# Side chains at the interface of a rubrerythrin minibinder

Target, a rubrerythrin subfamily protein from Gammaproteobacteria: MSNQQLGDFLAHSVELESEARERYLELAQAMIAHHNTDVAGFFNRMAEESRLHLEEVAEIAQDIELPGLKAWEFGWPEEESPEAVSYEAVHYRMSLRQAMLLALENERAAEKFYRSFADASSDGETRHLAAQFSAEEASHAAQLEKMLGKLPPDREHHLEEDDQPHMPE

Starting binder, a minibinder of 64 residues: MTEEEKKEKKEELEEEYKEKSREFLQEMSDLALQGEDADDEMKEYIKSFFKYSEEIEKKLEELD

Modelled complex:
């Protein structure tokens, strides 16, 4: 018997996490290039968390041929992510609070993604793993909320300098 | 059907699955960002994808 639901779930889990990792690495590199090192460090940590989850999925899937997806051999060929933060929403002087809010939205979206798989699946193993992954994302979101609550407020004076570059009309 | 024709058809089905999977993932991500009122819609979309995935698997088995 082929467990098609489990294969579909694992393949999409790999795609979701791989895309998140690549996006966080791109954001980290952009921040490094503009000397926003605290935010770059944060995005590098988020990329590492996605990599660790990919490792977990790979261990679960090691004896499973994933259907039609070659995520184990792919980076994403395109920069656009379905859950993607728009590049227009990212600015190179973004605060750590803004970066954590961005990551929090991604963690919450991933939580719902996995929870919806758990709710929709009739296969017991798929339901169990999807619920486990959802709970892990919820735990990461809760950690980010705690970190946000401990951050000082953004400096109000930067709002007067405009959050976007001064550009001639 | 020759072995080359079977191989080409399998590749077509696998490419179709990849395209549908990307569309699926993109739509699921859009729905996840809409908040709690999209939860039922996400569940039904996953069920629909499972049905599509079963249809593709059956077509692949017919080529063996």
């Amino acid at each position: 018997m082929s467990n098609q639901q489990l294969g579909d779930f694992l393949a999409h889990s790999v795609e979701l996490e791989s895309e998140a990792r690549e996006r966080y690495l791109e954001l980290a590199q952009a921040m490094i290039a503009h000397h926003n090192t605290d935010v770059a460090g944060f995005f590098n940590r988020m990329a590492e968390e996605s990599r660790l989850h990919l490792e977990e999925v790979a261990e679960i899937a090691q004896d499973i041929e994933l259907p039609g997806l070659k995520a184990w051999e792919f980076g994403w060929p395109e920069e656009e992510s379905p859950e993607a933060v728009s590049y227009e929403a990212v600015h190179y002087r973004m605060s750590l609070r803004q970066a954590m809010l961005l990551a929090l939205e991604n963690e919450r979206a991933a939580e719902k993604f996995y929870r919806s798989f758990a709710d929709a699946s009739s296969d017991g193993e798929t339901r169990h793993l999807a619920a486990q992954f959802s709970a892990e994302e919820a735990s990461h979101a809760a950690q980010l909320e705690k970190m946000l609550g401990k951050l000082p407020p953004d400096r109000e004076h930067h709002l007067e300098e405009d959050d976007q570059p001064h550009m001639p009309e | 059907m020759t072995e080359e024709e079977k191989k080409e058809k399998k590749e077509e089905l696998e490419e179709e699955y990849k395209e549908k999977s990307r569309e699926f993932l993109q739509e699921m991500s859009d729905l996840a960002l809409q908040g709690e009122d999209a939860d039922d819609e996400m569940k039904e979309y996953i069920k629909s994808f499972f049905k599509y995935s079963e249809e593709i698997e059956k077509k692949l088995e017919e080529l063996d």

The site was mainly helical. It included a largely polar stretch of the target from Gln4 to Glu19 and another from Ala109 to Ser121, where Phe113, Phe117 and Ala120 offered nonpolar surface beside Lys112 and Arg115. The binder laid two helices against it. All structures and binding effects described here were computed, and none was measured.

At each step a script made one or more edits to the parent sequence, meaning the best design up to that point, and the variant was ranked against that parent. Edited residues always belong to the binder.

## The first helix and its neighbours on the second

Step 1 changed Leu25 to Phe in the first helix, where the leucine had rested against target Glu15 and Phe113. The variant ranked better and became the parent sequence. The ring kept those partners and also reached target Leu16 and Glu19. Nearby, binder Ser21 exchanged its contact with target His12, hydrogen bond included, for one with Phe74, and binder Leu33 met target Ala109. The larger side chain probably bridged the two target stretches more fully.

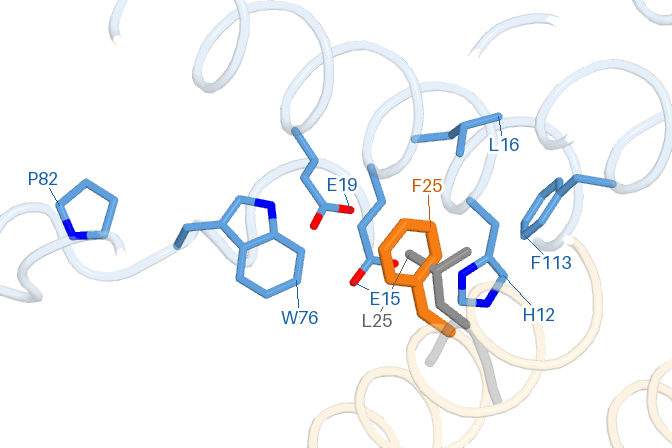
Leu25 to Phe near target Glu15, Leu16, Glu19 and Phe113, with the old side chain gray, the new one orange and target residues blue. These views use one predicted model apiece and draw its polar contacts as dashes; the text goes by what most predictions agree on, which may be fewer bonds.

Step 2 combined Glu14 to Met, Leu33 to Lys, Ala38 to Gly and Ile46 to Val. Glu14 had touched target Leu69, and Leu33 target Glu105 and Ala109. On the second helix, Ala38 had no lasting partner, while Ile46 lay on target Ser116, Phe117 and Ala120. The ranking was essentially unchanged, so the parent stayed. Val46 retained the isoleucine's partners, Met14 grazed target Lys70, Gly38 made no stable contact, and Lys33 sat near the like charge of target Arg23. Small gains and losses may have cancelled.

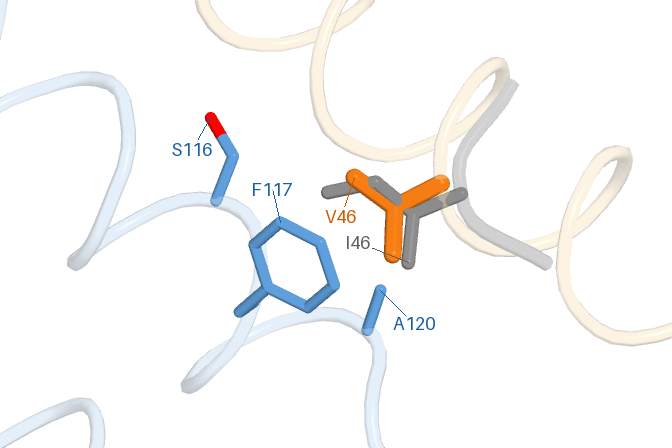
Ile46 to Val beside target Ser116, Phe117 and Ala120.

Step 3 brought together Gln26 to Arg, Ser29 to Lys, Asp39 to Met and Ile46 to Val. Gln26 and Ser29 had no regular contact with the target, Asp39 only brushed target Lys112 and Arg115, and Ile46 sat as before. This combination ranked better, and all four edits passed into the parent sequence.

Lys29 lay against target Leu16 and formed a salt bridge with Glu19. Met39 settled on target Lys112, Arg115 and Ser116, plausibly because the hydrocarbon stems of lysine and arginine make a good surface for a flexible nonpolar chain. Arg26 stayed clear of the target and Val46 kept the same partners. Binder Ser21 regained its hydrogen bond to target His12, and binder Glu36 met target Lys112 while nearing the like-charged Glu111. The added packing may have helped, but no single edit could be credited.

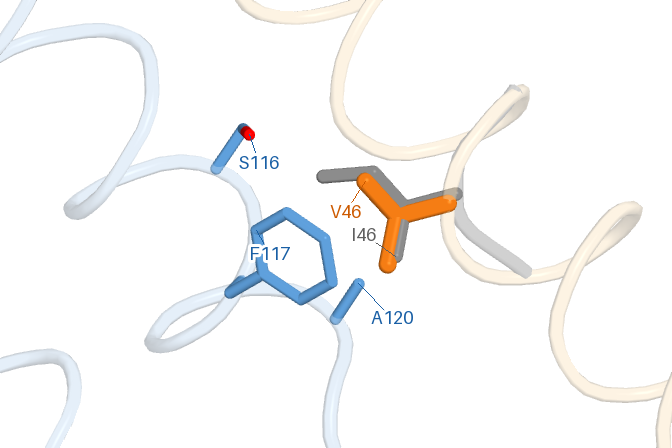
Ile46 to Val, with target Ser116, Phe117 and Ala120 drawn around it.

## The aromatic centre and its flanks

Step 4 changed Glu14 to Lys, Phe24 to Leu, Phe49 to Ile and Glu57 to Asn. In this parent Glu14 had no steady partner. Phe24 lay against target His12 and Phe117, Phe49 against target Asp8, and Glu57 against target Gln4. The result ranked far worse and was set aside. Leu24 no longer held on to the target, and binder Lys47 left target Ala120. Ile49 touched target Asp8 and His12, Asn57 hydrogen-bonded to Gln4, and Lys14 remained free. Losing the ring at 24 was a likely cause, though it was not tested alone.

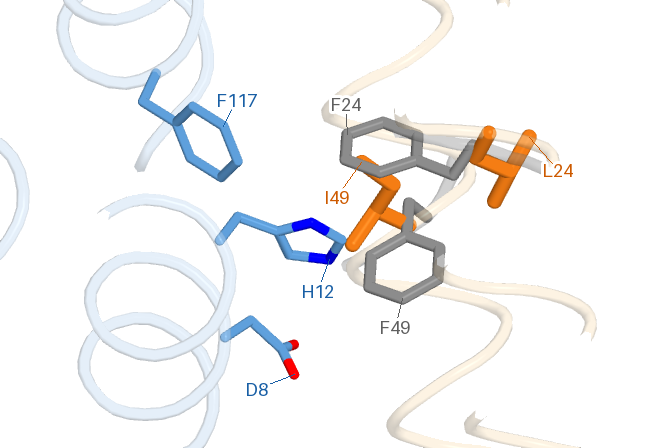
Phe49 to Ile and Phe24 to Leu near target Asp8, His12 and Phe117.

In step 5 the edits were Phe24 to Ser, Leu33 to Lys, Lys43 to Tyr and Phe50 to His. On the target, Phe24 had contacted His12 and Phe117, Leu33 Glu105 and Ala109, and Lys43 Asp119 and Ala120. Phe50 had nestled among target Gln5, Asp8, Phe117 and Ser121. The variant ranked far worse, and its position on the target could not be predicted reliably. Both phenylalanines flanking target Phe117 had become polar, which may have undone the nonpolar centre of the interface.

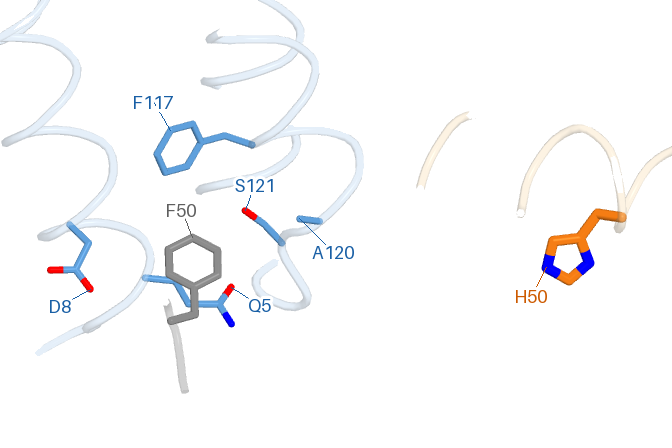
Phe50 to His, laid onto the parent's pose, near target Gln5, Asp8, Phe117 and Ser121.

Step 6 made the edits Ala32 to Leu, Glu36 to Phe, Met39 to Trp and Phe50 to Ser. Ala32 had faced target Ala109. Glu36 had leaned on target Lys112 and formed a salt bridge with Arg115, Met39 had covered those two and Ser116, and Phe50 had sat by target Phe117. The ranking was far worse, with no dependable binding pose. Crowding by the bulkier side chains, loss of the salt bridge and removal of the ring at 50 were all possible reasons.

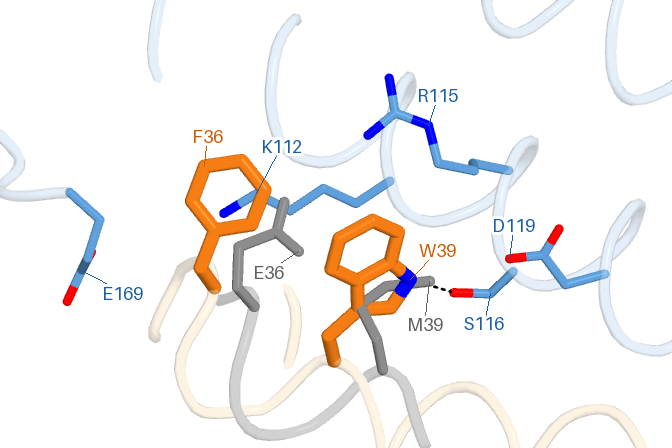
Met39 to Trp and Glu36 to Phe near target Lys112, Arg115, Ser116 and Asp119.

## Around target Leu16, Ala109 and Ser116

Step 7 changed only Lys29 to His, at the residue that had touched target Leu16 and paired with Glu19. It ranked about level with the parent sequence, which was kept. Histidine merely skimmed target Leu16, Glu19 and Phe113. The salt bridge therefore seemed dispensable, as is common for ion pairs that must compete with water.

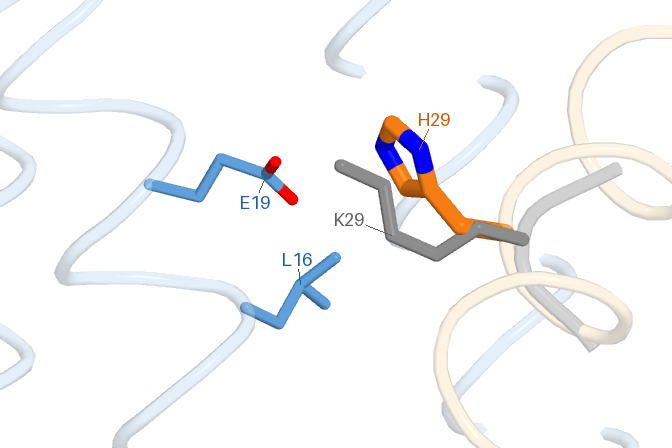
Lys29 to His beside target Leu16 and Glu19.

Step 8 was Met42 to Val, on the second helix, where methionine had pressed against target Ser116. This variant ranked far worse. Valine still touched Ser116, although binder Met39 lost target Arg115 and binder Phe50 gained target Ala120. Those modest shifts did not account for so large a drop. Valine is short, branched near the backbone and less suited to helices than methionine, so it may have left a gap or unsettled the helix.

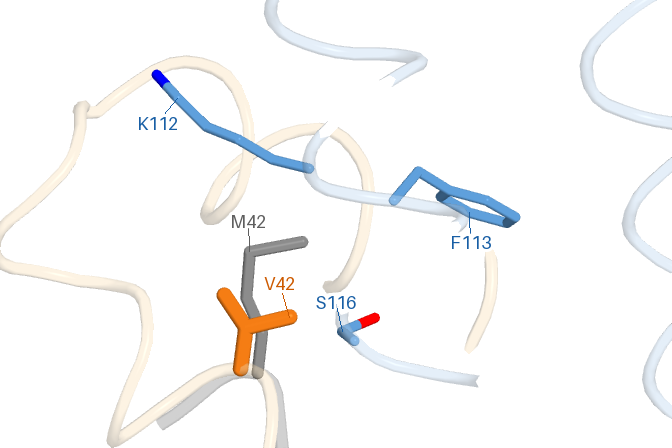
Met42 to Val near target Lys112, Phe113 and Ser116.

Step 9 tried Leu33 to Ile, where leucine had lain on target Glu105 and Ala109. The ranking hardly moved, and leucine stayed. Isoleucine made only glancing contact with Ala109, and binder Ser21 lost its hydrogen bond to target His12. Neither interaction appeared essential.

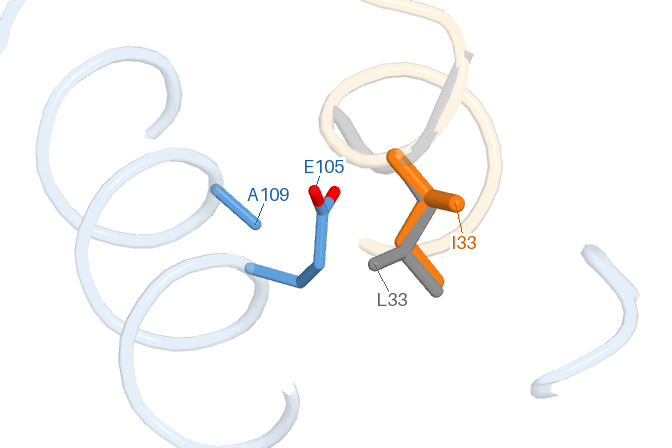
Leu33 to Ile next to target Glu105 and Ala109.

## Along the first helix, from target Phe113 to Phe74

Step 10 changed Glu14 to Asp, at a position with no lasting target contact. The two sequences ranked alike, and the parent was retained. Aspartate also stayed off the target, while binder Phe25 and Phe49 picked up target His12. Shortening an unengaged side chain of the same charge presumably altered little.

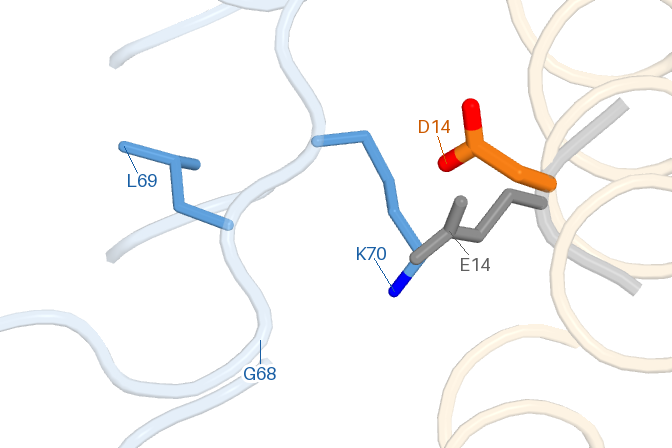
Glu14 to Asp near target Gly68, Leu69 and Lys70.

Step 11 combined Phe25 to Leu, Arg26 to Gln, Met28 to Leu and Val46 to Thr. Phe25 had spanned target Glu15, Leu16, Glu19 and Phe113, and Arg26 had been free. Met28 had touched target Phe113, and Val46 target Ser116, Phe117 and Ala120. The variant ranked worse. Leu25 fell short of target Leu16 and Glu19, reversing the reach gained in step 1, which probably contributed. Gln26 stayed free, Leu28 kept its partner, and Thr46 kept its own while adding a hydrogen bond to target Ser116. That bond did not make up for the losses.

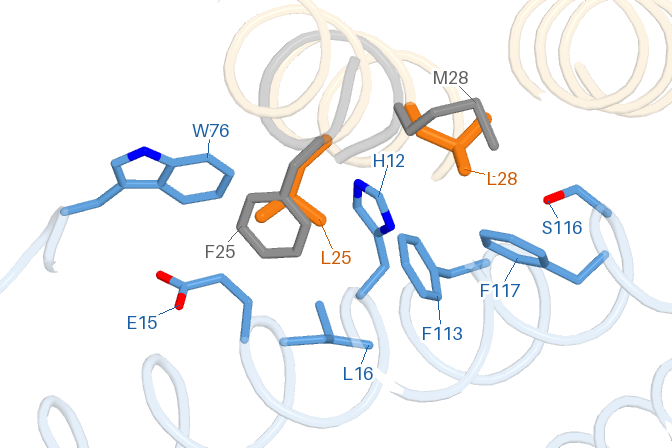
Phe25 to Leu and Met28 to Leu near target Glu15, Leu16, Phe113 and Phe117.

Step 12 introduced Tyr17 to Asn, Arg22 to Glu, Arg26 to Thr and Val46 to Pro. Tyr17 had hydrogen-bonded to target Asp8, Arg22 had grazed target Phe74, Arg26 had no partner, and Val46 had sat on the target patch around Phe117. This set ranked far worse and yielded no trustworthy model of the complex. Proline lacks the backbone NH that a helix needs, so it may have disrupted the second helix where it met the target, though the other edits could share the blame.

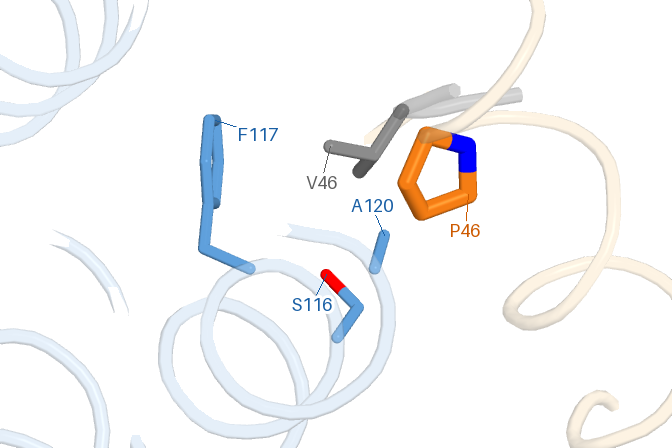
Val46 to Pro, laid onto the parent's pose, beside target Ser116, Phe117 and Ala120.

Step 13 changed Phe25 to Tyr, on the ring that lay across target Glu15, Leu16, Glu19 and Phe113. There was no real change in rank, so phenylalanine remained. Tyrosine preserved that packing and added a hydrogen bond to target Glu19, while binder Lys18 left target Phe74. The ring seemed to do the work, with the hydroxyl perhaps only trading water for a protein partner.

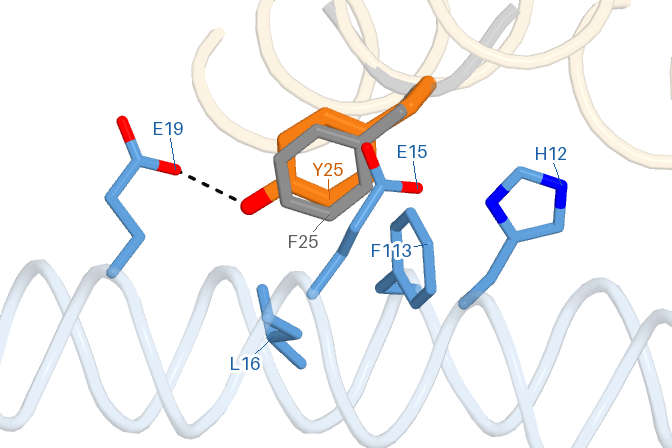
Phe25 to Tyr among target His12, Glu15, Leu16, Glu19 and Phe113.

Step 14 joined Phe25 to Ser, Ala32 to Tyr, Met39 to Lys and Met42 to Val. On the target, Phe25 had bridged Leu16 and Phe113, Ala32 had faced Ala109, Met39 had covered Lys112, Arg115 and Ser116, and Met42 had touched Ser116. The design ranked far worse, and its placement was uncertain. Val42 had already caused a large drop alone. Removing the ring at 25, adding bulk at 32 and putting a positive charge near target Lys112 and Arg115 may have compounded it.

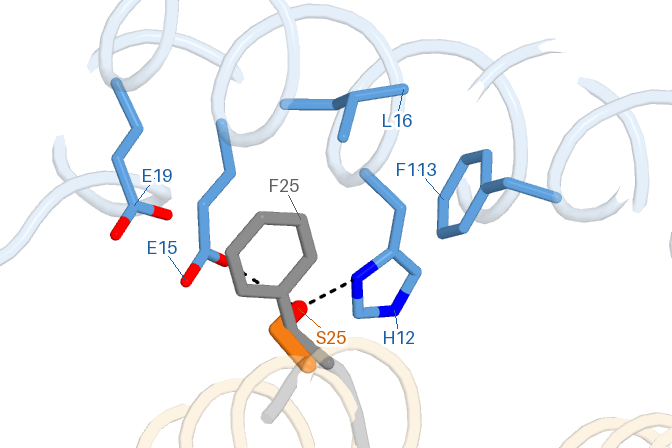
Phe25 to Ser near target Glu15, Leu16, Glu19 and Phe113.

Step 15 consisted of Tyr17 to Asn, Phe25 to Trp, Lys29 to Gln and Lys47 to Arg. Tyr17 had bonded to target Asp8, Phe25 had reached from target Leu16 to Phe113, Lys29 had paired with target Glu19, and Lys47 had touched target Ala120. It ranked worse than the parent sequence. Trp25 lay on target His12, Glu15 and Leu16 but gave up Glu19 and Phe113. Asn17 lost hold of the target, Gln29 only brushed Leu16 and Phe113, and Arg47 kept Ala120. A poorer fit at 25 or the missing bond to Asp8 could have been responsible.

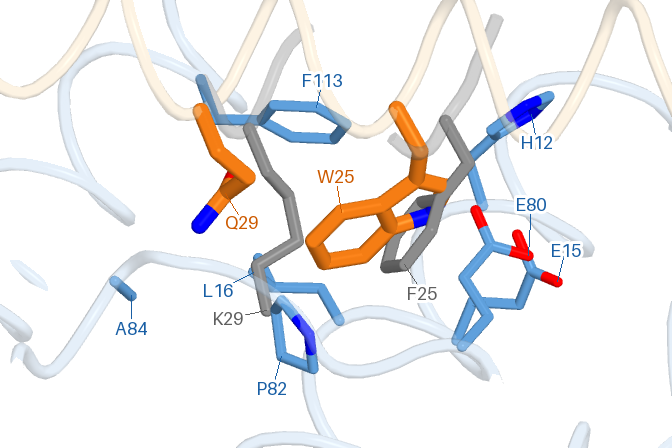
Phe25 to Trp and Lys29 to Gln near target His12, Glu15, Leu16 and Phe113.

Step 16 changed Phe25 to Met, Glu36 to Asp, Asp37 to Glu and Glu57 to Ser. Phe25 had the partners already described, Glu36 had engaged target Lys112 and Arg115, Asp37 had been free, and Glu57 had touched target Gln4. The variant ranked much like the parent and did not replace it. Met25 contacted target His12, Glu15, Leu16 and Phe113, suggesting that a long nonpolar chain could stand in for the ring. Asp36 preserved the salt bridge to target Arg115, Glu37 stayed free, and Ser57 scarcely reached Gln4.

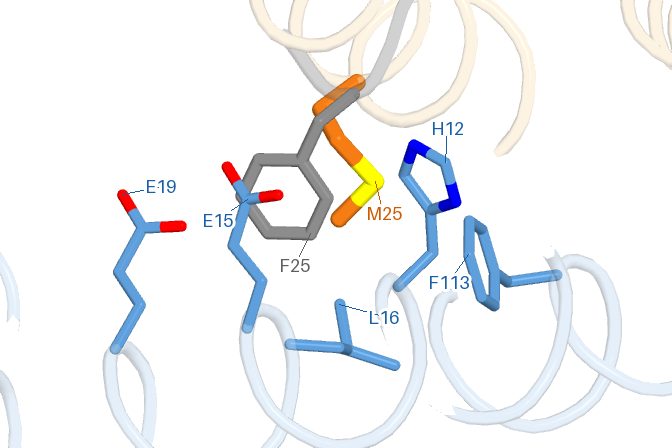
Phe25 to Met among target His12, Glu15, Leu16, Glu19 and Phe113.

Step 17 was Lys18 to Gly, at a residue that had rested on target Phe74. The ranking stayed about the same, and lysine was kept. Glycine hardly touched Phe74, so this outlying contact probably contributed little.

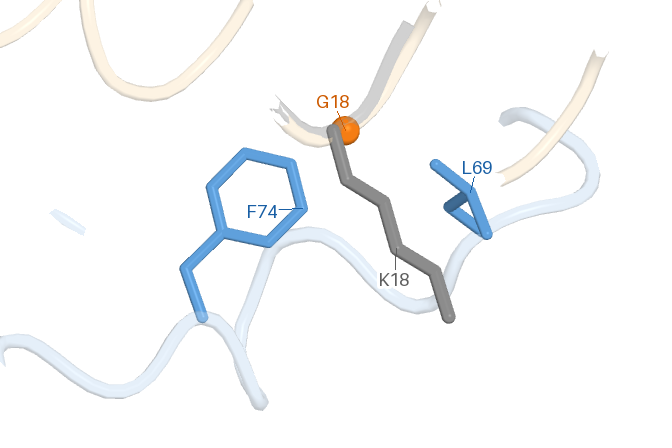
Lys18 to Gly near target Leu69 and Phe74.

## The whole interface

The best design overall was the one from step 3. It carried Leu25 to Phe, Gln26 to Arg, Ser29 to Lys, Asp39 to Met and Ile46 to Val. It ranked far better than the start, and its interface was predicted with confidence.

Final binder: MTEEEKKEKKEELEEEYKEKSREFFREMKDLALQGEDAMDEMKEYVKSFFKYSEEIEKKLEELD

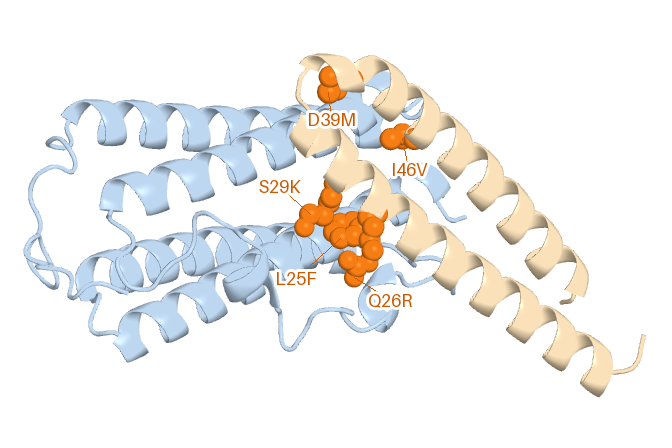
The final complex, with the target pale blue, the binder pale orange and side chains that differ from the start as orange spheres.

The predictions favored broad nonpolar packing around target Phe113 and Phe117. The clearest evidence came from binder position 25, which suited a side chain able to touch both target Leu16 and Phe113 (Phe, Tyr or apparently Met), and position 42, where Met far outranked Val. Evidence from combined edits also supported Phe at 24 and 50, Val or Ile at 46, Met at 39 and a small residue at 32. Tyr17 and an acidic residue at 36 supplied polar contacts to target Asp8 and Arg115, though their value was never isolated.

Binder positions 14, 18, 29 and 33 tolerated the single edits tried, and extra hydrogen bonds brought no evident gain in predicted binding. The predictions argued most directly against Val at 42 and, less conclusively, against shrinking the central phenylalanines or making them polar, crowding positions 32 to 39, and placing proline within the second helix.